# Mutations at a two-helix interface on a transposase zinc-finger domain

## The site and the starting contacts

The target was a transposase IS204/IS1001/IS1096/IS1165 zinc-finger domain-containing protein from *Ferrimicrobium acidiphilum*, possibly one domain of a longer chain.

Target sequence: MRATSLVKQMLGLRSVTVIEVLVRPHELLIKLRLTRSRLVCPKCSYATRACYDTRTLDSRWRHLDIGTHQTWLSCQLRRLRCPTHGVITEAVPFARPVGESRFTRDFEHLVAWGCAKMTVPNDSDHA

The starting binder was a minibinder of 74 residues.

Starting binder sequence: MSPEEFVKLEKEYLKELKKIKDVKEFASLADDMLEQMYKMLKAKGKSDREIMVILLPFMREVNEQLEEIKKENQ

Computed backbone of the complex, before any changes:
Amino acid sequence: MRATSLVKQMLGLRSVTVIEVLVRPHELLIKLRLTRSRLVCPKCSYATRACYDTRTLDSRWRHLDIGTHQTWLSCQLRRLRCPTHGVITEAVPFARPVGESRFTRDFEHLVAWGCAKMTVPNDSDHA
Amino acid sequence: MSPEEFVKLEKEYLKELKKIKDVKEFASLADDMLEQMYKMLKAKGKSDREIMVILLPFMREVNEQLEEIKKENQ
């Protein structure tokens, strides 16, 4: 079994392939690829197989921690020409549109749940 | 198998891997070792998340050794 297969099974994310895993002392870096051929506009339902271009740098998101490791997802994304929204980076299944958040939906949900359970009106050392 | 016996197995596996200088042989043996440890932990009722936490140190050492081999072959 390859390390990428173990990571894919543990992640449980749909429509992705794990290309590479780098384990550092306090970070787990996971490079992904989207498995779907169609690019989806993040602002509407428009989808196309026509790629406008591919972004040079990977997009990154903080994901749920694994033990003592901060987990980061990275993925090289493509752009599409949406009839309504112009040239725009494709949607991803596990996060909000690129530029809106550096956190996965799962991470955002965890933080929202944690805040809902705590009352910290006088905790001035809170980040 | 006890947690202490599992740690000893991981150490023995890493020791055997250090003997290999061919990238293809190293990767193939590391994959077989990873599968063996996964099956053992799965048989003990561990979840995939728990298994990932337990095996992260092994995966890190494999990454480091593989990079060292690749550096020597460049």

The structures and the binding effects described here were all computed; none was measured.

The binder met the target through two of its helices. Helix 2 lay near the target's N-terminus: binder D31 packed on target R2, L34 on A3 and L6, and Y38 on L6 with a hydrogen bond to Q9. Binder E35 packed on M1 and hydrogen-bonded to its backbone. Helix 3 covered a more hydrophobic surface. There, binder M52 packed on target V7, M10, L28 and I66, V53 on I66 and G67, and L56 on V23 and H69. Polar and charged residues surrounded this core: D48 packed on M10, R49 hydrogen-bonded to the backbone of D65, R60 packed on V23, and N63 hydrogen-bonded to the backbone of V23. Each step below was compared with the parent sequence, meaning the best design up to that point.

## Helix 3 over the hydrophobic surface

The first step combined two mutations on helix 3 of the binder, V53→A and M59→I. Against the target, the pair was predicted to make for a better binder, and it became the new parent sequence. V53 had packed on target I66 and G67; A53 kept only the contact with I66. M59 had made little more than glancing contact with V7 and V23, whereas I59 packed on A3. Elsewhere, M52 lost its contact with L28, and N63 its hydrogen bond to the backbone of V23. A compact hydrophobic side chain may have suited the surface near A3 better than a long, flexible one, but this step alone could not divide the gain between the two mutations.

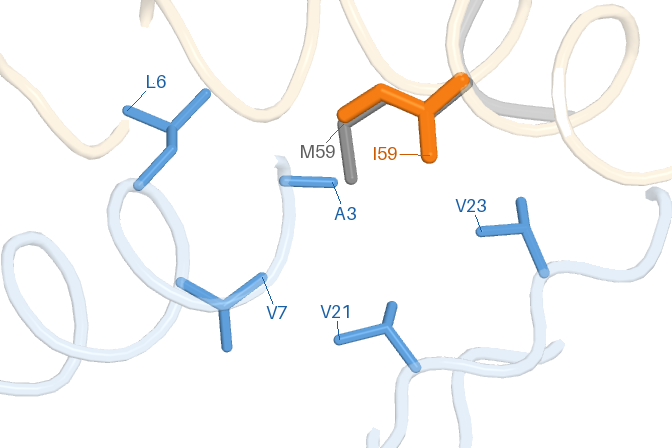
M59→I in close-up, with the old side chain in gray, the new one in orange and target residues A3, L6, V7, V21 and V23 in blue. Here and below, any dashes link polar atoms that lie close in one sampled model; the text counts only contacts that most of the models share.

The next step changed D48, near the start of the binding stretch of helix 3, by D48→N. Given this mutation, the model would expect binding that was greatly diminished, so the parent sequence stayed as it was. D48 had packed on target M10; with N48 the binder was no longer placed on the target with confidence. Asparagine is close to aspartate in size but lacks its negative charge, so the charge may have mattered. The contact with M10, a hydrophobic residue, does not explain why.

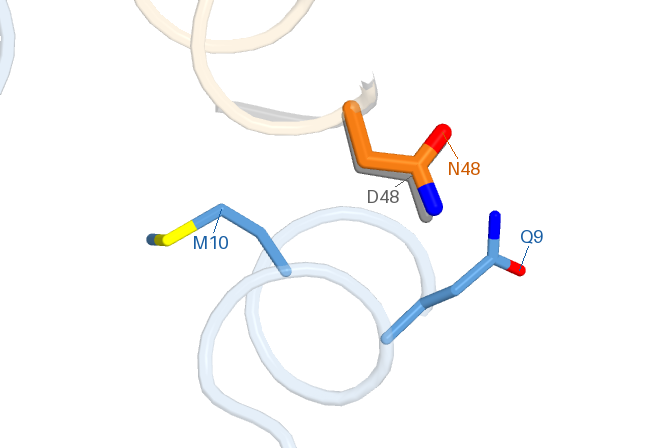
D48→N laid onto the earlier design's pose, with target residues Q9 and M10.

## Helix 2 beside the target's N-terminus

Attention then moved to helix 2 with D31→V. Predicted affinity of the binder for the target following this mutation, with the parent sequence as reference, decreased sharply, and the mutation was not kept. In the parent, D31 packed on target M1 and R2, and its backbone hydrogen-bonded to the backbone of M1. No reliable arrangement was predicted with V31. Valine cannot offer a negative charge to the positively charged R2, which is a plausible reason for the loss.

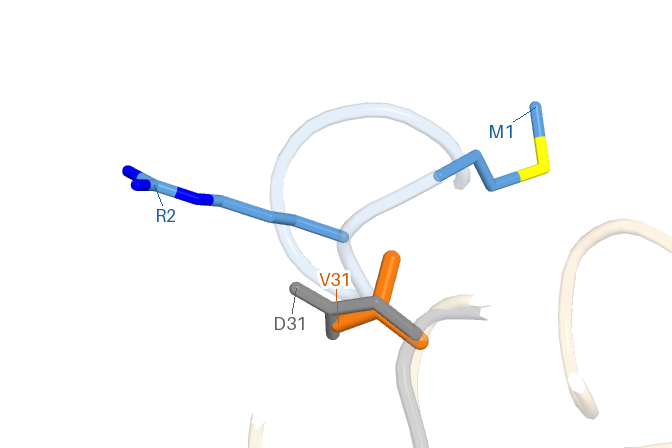
D31→V laid onto the earlier design's pose, with target residues M1 and R2.

The same position was next given a longer acid, D31→E. Against the target, this mutation was predicted to make for a much worse binder, and the parent sequence was retained. The contacts at stake were again those of D31 with M1 and R2, and again the model found no dependable pose. Glutamate keeps the negative charge, so charge alone could not account for the preference for aspartate. The extra length of the side chain may have been poorly tolerated.

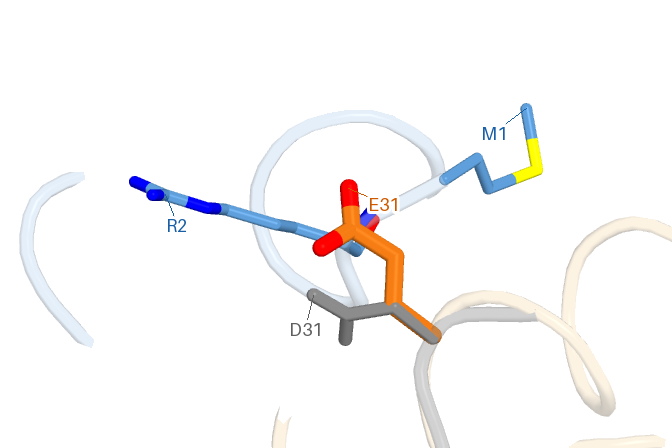
D31→E laid onto the earlier design's pose, with target residues M1 and R2.

## R49 and Y38 at the polar contacts

On helix 3, R49 was replaced by the other common basic residue, R49→K. Given this mutation, the model would expect binding that was greatly diminished, and R49 stayed in the parent. The arginine had packed on target L64 and hydrogen-bonded to the backbone of D65, while K49 gave no trustworthy placement of the binder. Since lysine is also positively charged, charge by itself seemed insufficient. Arginine's larger polar group may have been better able to combine packing with hydrogen bonding.

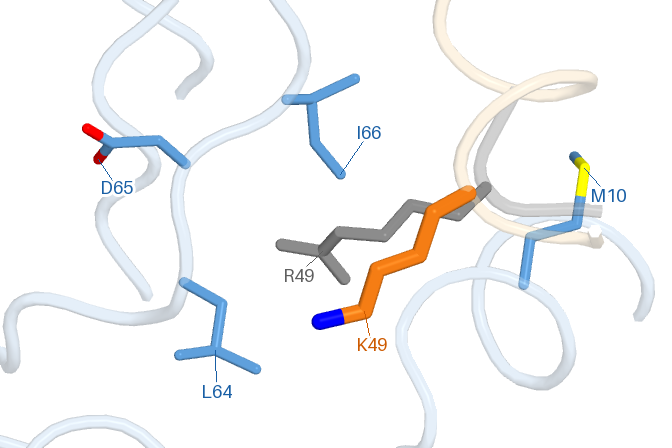
R49→K in close-up, with target residues M10, L64, D65 and I66.

The next step returned to helix 2 with Y38→M. Predicted affinity of the binder for the target following this mutation, relative to the parent sequence, decreased sharply, and Y38 was kept. The tyrosine had packed on target M1 and L6 and hydrogen-bonded to Q9. With M38, confidence in the predicted complex was lost. Methionine is hydrophobic enough to pack on M1 and L6, but it has neither an aromatic ring nor a hydroxyl group, so the loss of tyrosine's mixed character probably contributed.

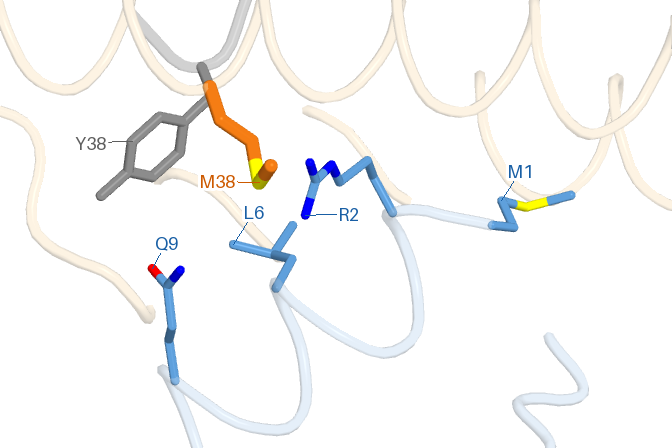
Y38→M in close-up, with target residues M1, R2, L6 and Q9.

Position 49 was then tested with a shorter, uncharged side chain, R49→N. Against the target, this was predicted to make for a much worse binder, and the arginine again remained. N49 preserved the hydrogen bond to the backbone of target D65 but lost the packing on L64. Contacts on helix 2 shifted as well: D31 exchanged its backbone hydrogen bond with M1 for a side-chain hydrogen bond to the backbone of A3, L34 moved from M1 to L6, and Y38 gave up M1 and packed on M10. The hydrogen bond to D65 was evidently not enough alone, perhaps because asparagine was too short to reach L64 as well.

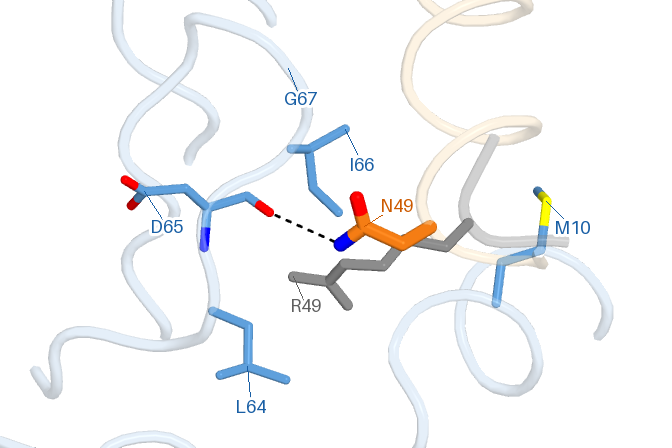
R49→N in close-up, with target residues M10, L64, D65, I66 and G67.

## Positions 31, 59 and 60 in paired mutations

One step altered both helices at once, with D31→F on helix 2 and R60→Q on helix 3. Given the two mutations together, the model would expect binding that was greatly diminished, so neither was carried forward. D31 had held its contacts with target M1 and R2, and R60 had packed on V23 and P25; no convincing pose remained for F31 or Q60. Replacing a small acid beside R2 with a large hydrophobic ring could account for much of the loss, in line with the two earlier substitutions at position 31. The effect of R60→Q could not be separated.

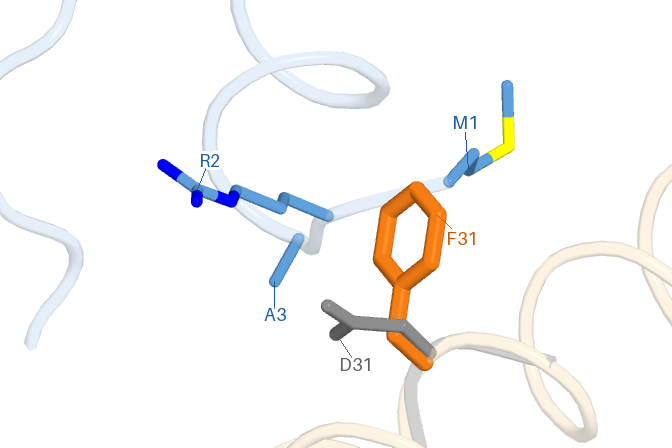
D31→F laid onto the earlier design's pose, with target residues M1, R2 and A3.

A second pair lay entirely on helix 3, I59→K with R60→E. Predicted affinity of the binder for the target following these mutations, with the parent sequence as reference, decreased sharply, and both were dropped. I59 had packed on target A3 and R60 on V23 and P25, but the model could not settle on a pose for the double mutant. Lysine placed a charge where a hydrophobic side chain had met A3, while glutamate reversed the charge at position 60. Either change might have been harmful, and the step did not show which mattered more.

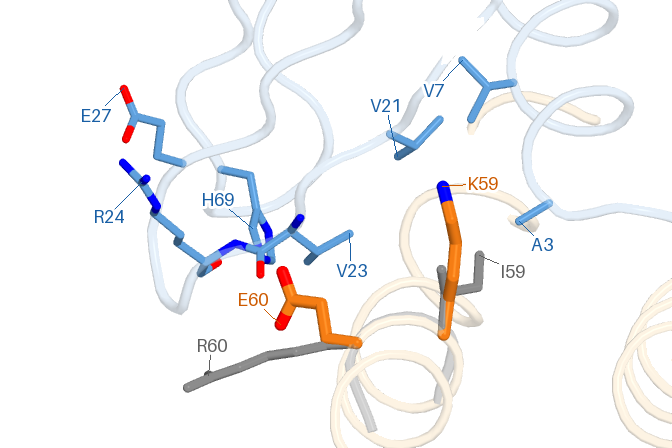
I59→K and R60→E laid onto the earlier design's pose, with target residues A3, V7, V21, V23, R24, E27 and H69.

## L34 and R49 on facing helices

On helix 2, L34 was enlarged to an aromatic residue, L34→F. Against the target, this was predicted to make for a much worse binder, and the leucine was kept. L34 had packed on target M1 and A3, whereas F34 packed on M1, R2, A3 and L6. D48 also gained a contact with L6, and I59 one with V23. However, D31 lost its backbone hydrogen bond with M1 and its packing on R2, and E35 no longer packed on M1. The bulk of phenylalanine may have been accommodated only at the expense of these neighbors, so that broader contact by one residue did not amount to a better interface.

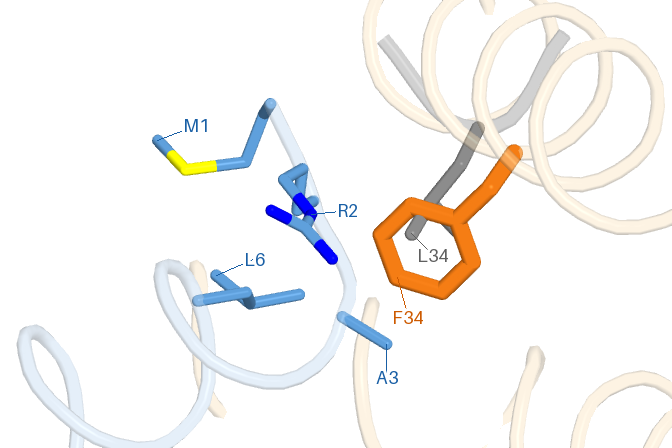
L34→F in close-up, with target residues M1, R2, A3 and L6.

Position 49 was next given the opposite charge, R49→E. Given this mutation, the model would expect binding that was diminished, though by less than with lysine or asparagine, and the parent sequence was unchanged. R49's packing on target L64 and its hydrogen bond to the backbone of D65 gave way to faint contacts with M10, D65 and I66. A negative side chain close to the negatively charged D65 would be expected to be unfavorable. The contacts do not explain why this reversal was predicted to cost less than the milder substitutions.

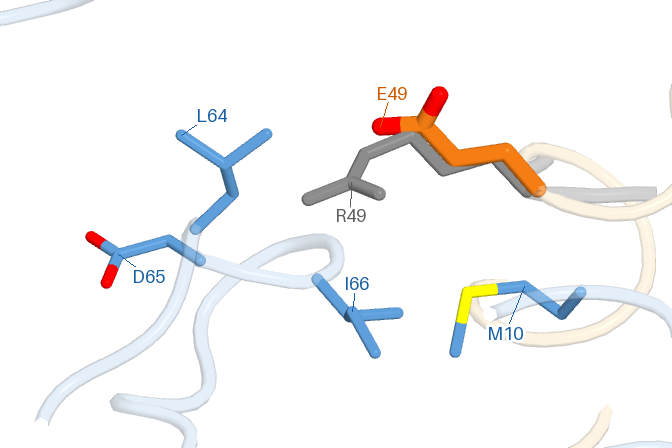
R49→E in close-up, with target residues M10, L64, D65 and I66.

## The end of helix 3 and the edge of helix 2

Toward the end of the binding stretch of helix 3, the side chain at position 63 was lengthened by N63→Q. Predicted affinity of the binder for the target following this mutation, relative to the parent sequence, increased, and Q63 was carried forward in a new parent. N63 had hydrogen-bonded to the backbone of target V21; Q63 did so to the backbones of both V21 and V23. I59 also gained packing on V23. Glutamine carries the same amide group as asparagine on a longer side chain, and that additional reach probably helped it to serve both residues.

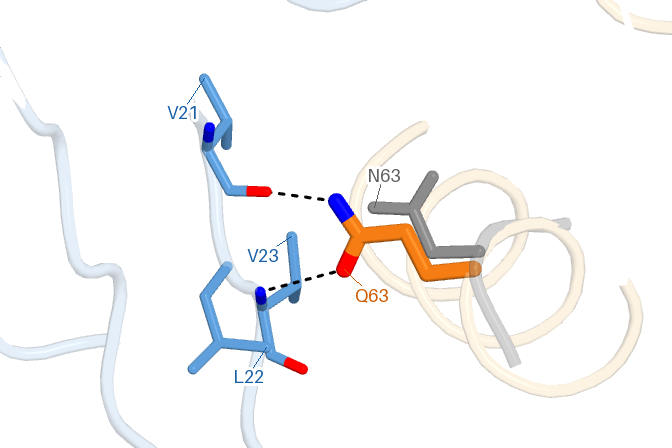
N63→Q in close-up, with target residues V21, L22 and V23.

On helix 2, E35 was then made hydrophobic by E35→L. Against the target, this mutation was predicted to make for a much worse binder, and E35 was retained. The glutamate had packed on target M1 and hydrogen-bonded to its backbone, while L35 only grazed L6. Leucine's side chain cannot form hydrogen bonds, so the polar link to M1 was necessarily lost, which probably explains much of the result.

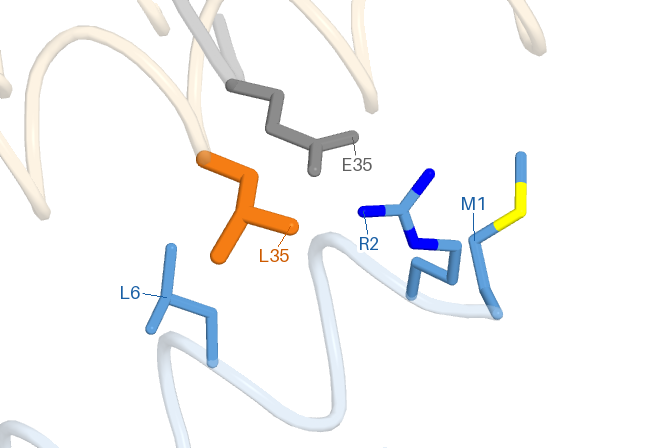
E35→L in close-up, with target residues M1, R2 and L6.

## Position 53, and a pair at 35 and 56

The alanine introduced at position 53 was next replaced by a small polar residue, A53→S. Given this mutation, the model would expect binding that was essentially unaltered, and the parent sequence kept its alanine. A53 had packed on target I66; S53 touched I66 and G67 only lightly, while M52 gained packing on L28. Serine is only slightly larger than alanine, so a small effect was unsurprising.

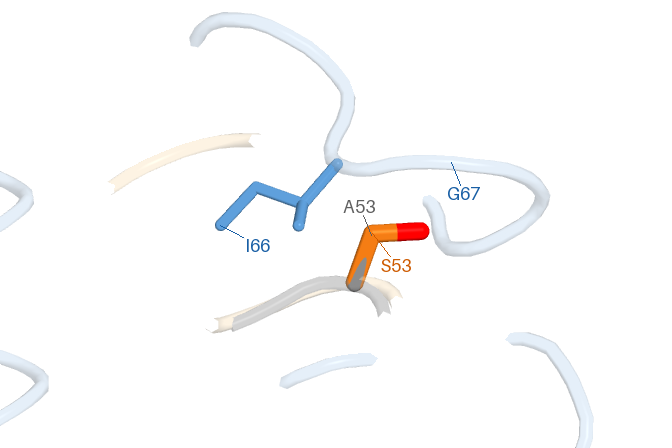
A53→S in close-up, with target residues I66 and G67.

The same position was then returned to its original residue, A53→V. Predicted affinity of the binder for the target following this mutation, with the parent sequence as reference, was about maintained, and alanine stayed in place. V53 packed on both I66 and G67, and M52 gained L28, but L56 lost its own contact with L28. These gains and losses may have offset one another. The result also bore on the first step: if valine and alanine were nearly equivalent here, most of the earlier improvement probably came from M59→I, although the comparison was made after Q63 had been introduced.

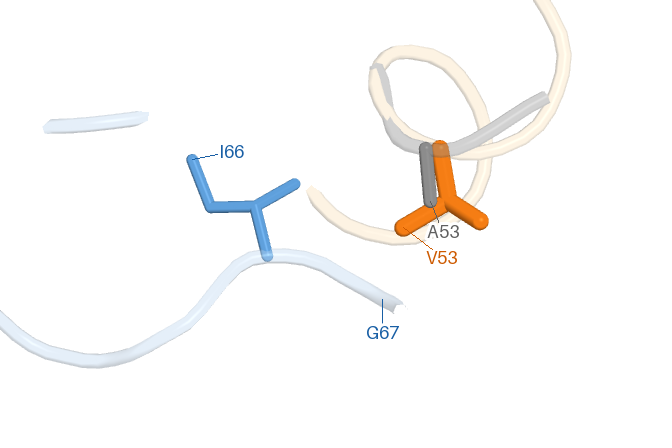
A53→V in close-up, with target residues I66 and G67.

Another step joined E35→M on helix 2 to L56→W on helix 3. Against the target, the pair was predicted to make for a much worse binder, and neither mutation was adopted. E35 had bound target M1 through packing and a hydrogen bond to its backbone, and L56 had packed on V23, L28, I66 and H69. Neither new side chain was placed with confidence. Methionine would lose the glutamate's polar link, as leucine had, and tryptophan may have been too bulky for the space filled by L56. The two contributions were not separated.

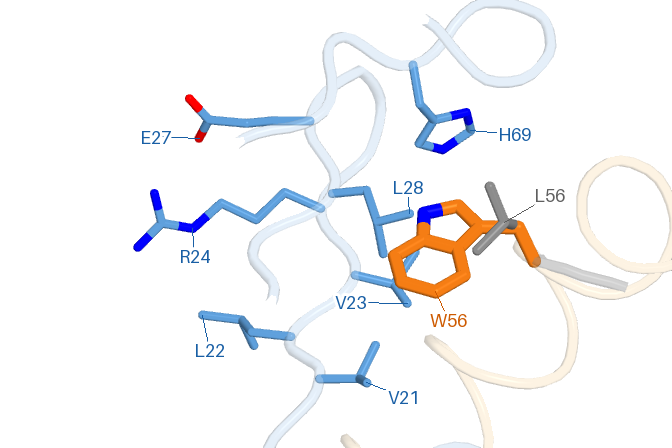
L56→W laid onto the earlier design's pose, with target residues V21, L22, V23, R24, E27, L28 and H69.

The best design overall was therefore the parent sequence that entered this last step. It carried V53→A, M59→I and N63→Q, and was predicted to bind far better than the starting binder.

Final binder sequence: MSPEEFVKLEKEYLKELKKIKDVKEFASLADDMLEQMYKMLKAKGKSDREIMAILLPFIREVQEQLEEIKKENQ

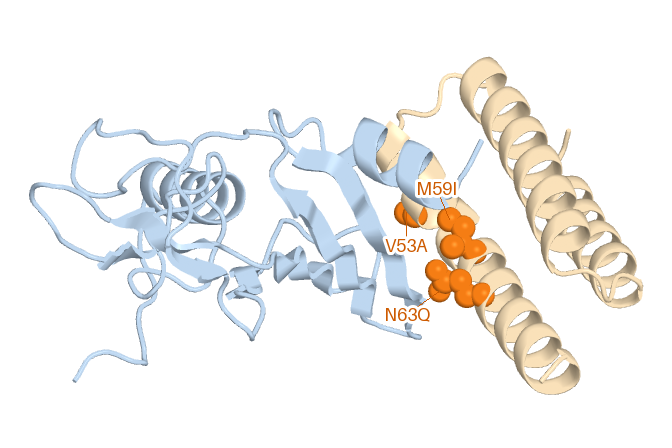
The whole final complex, with the target in pale blue, the binder in pale orange and the side chains that differ from the start as orange spheres.

## What this target wants from a binder

The predictions favored a hydrophobic core on helix 3 with specific polar contacts around it. M52 and L56 supplied most of that core, against target residues including V7, M10, V23, L28 and I66. M52 was never varied, and L56 only alongside E35, so the case for leucine at 56 remains tentative. At 59, isoleucine was favored for packing on A3 and V23. Lysine there is best avoided, although it was tested only together with a change at 60. Position 53 accepted alanine, serine or valine almost equally and offered little to gain.

Near the target's N-terminus, the needs were more exact. Position 31 favored aspartate beside M1 and R2; valine and the longer glutamate both failed in the predictions, as did phenylalanine in a pair. Position 34 favored leucine over the bulkier phenylalanine, position 35 a glutamate able to hydrogen-bond to the backbone of M1, and position 38 a tyrosine that could pack on M1 and L6 while reaching Q9.

On helix 3, position 48 favored aspartate over asparagine, for reasons the contacts left unclear. Position 49 favored arginine, which both packed on L64 and hydrogen-bonded to the backbone of D65; lysine, asparagine and glutamate were all predicted to be inferior. R60 packed along V23, R24 and P25 in the final design and seems worth keeping, but its replacements were tested only in pairs. At 63, a glutamine long enough to hydrogen-bond to the backbones of both V21 and V23 was preferred to asparagine. Overall, the predictions favored preserving these paired roles of packing and hydrogen bonding, and advised against adding bulk or changing charge where a side chain already fitted.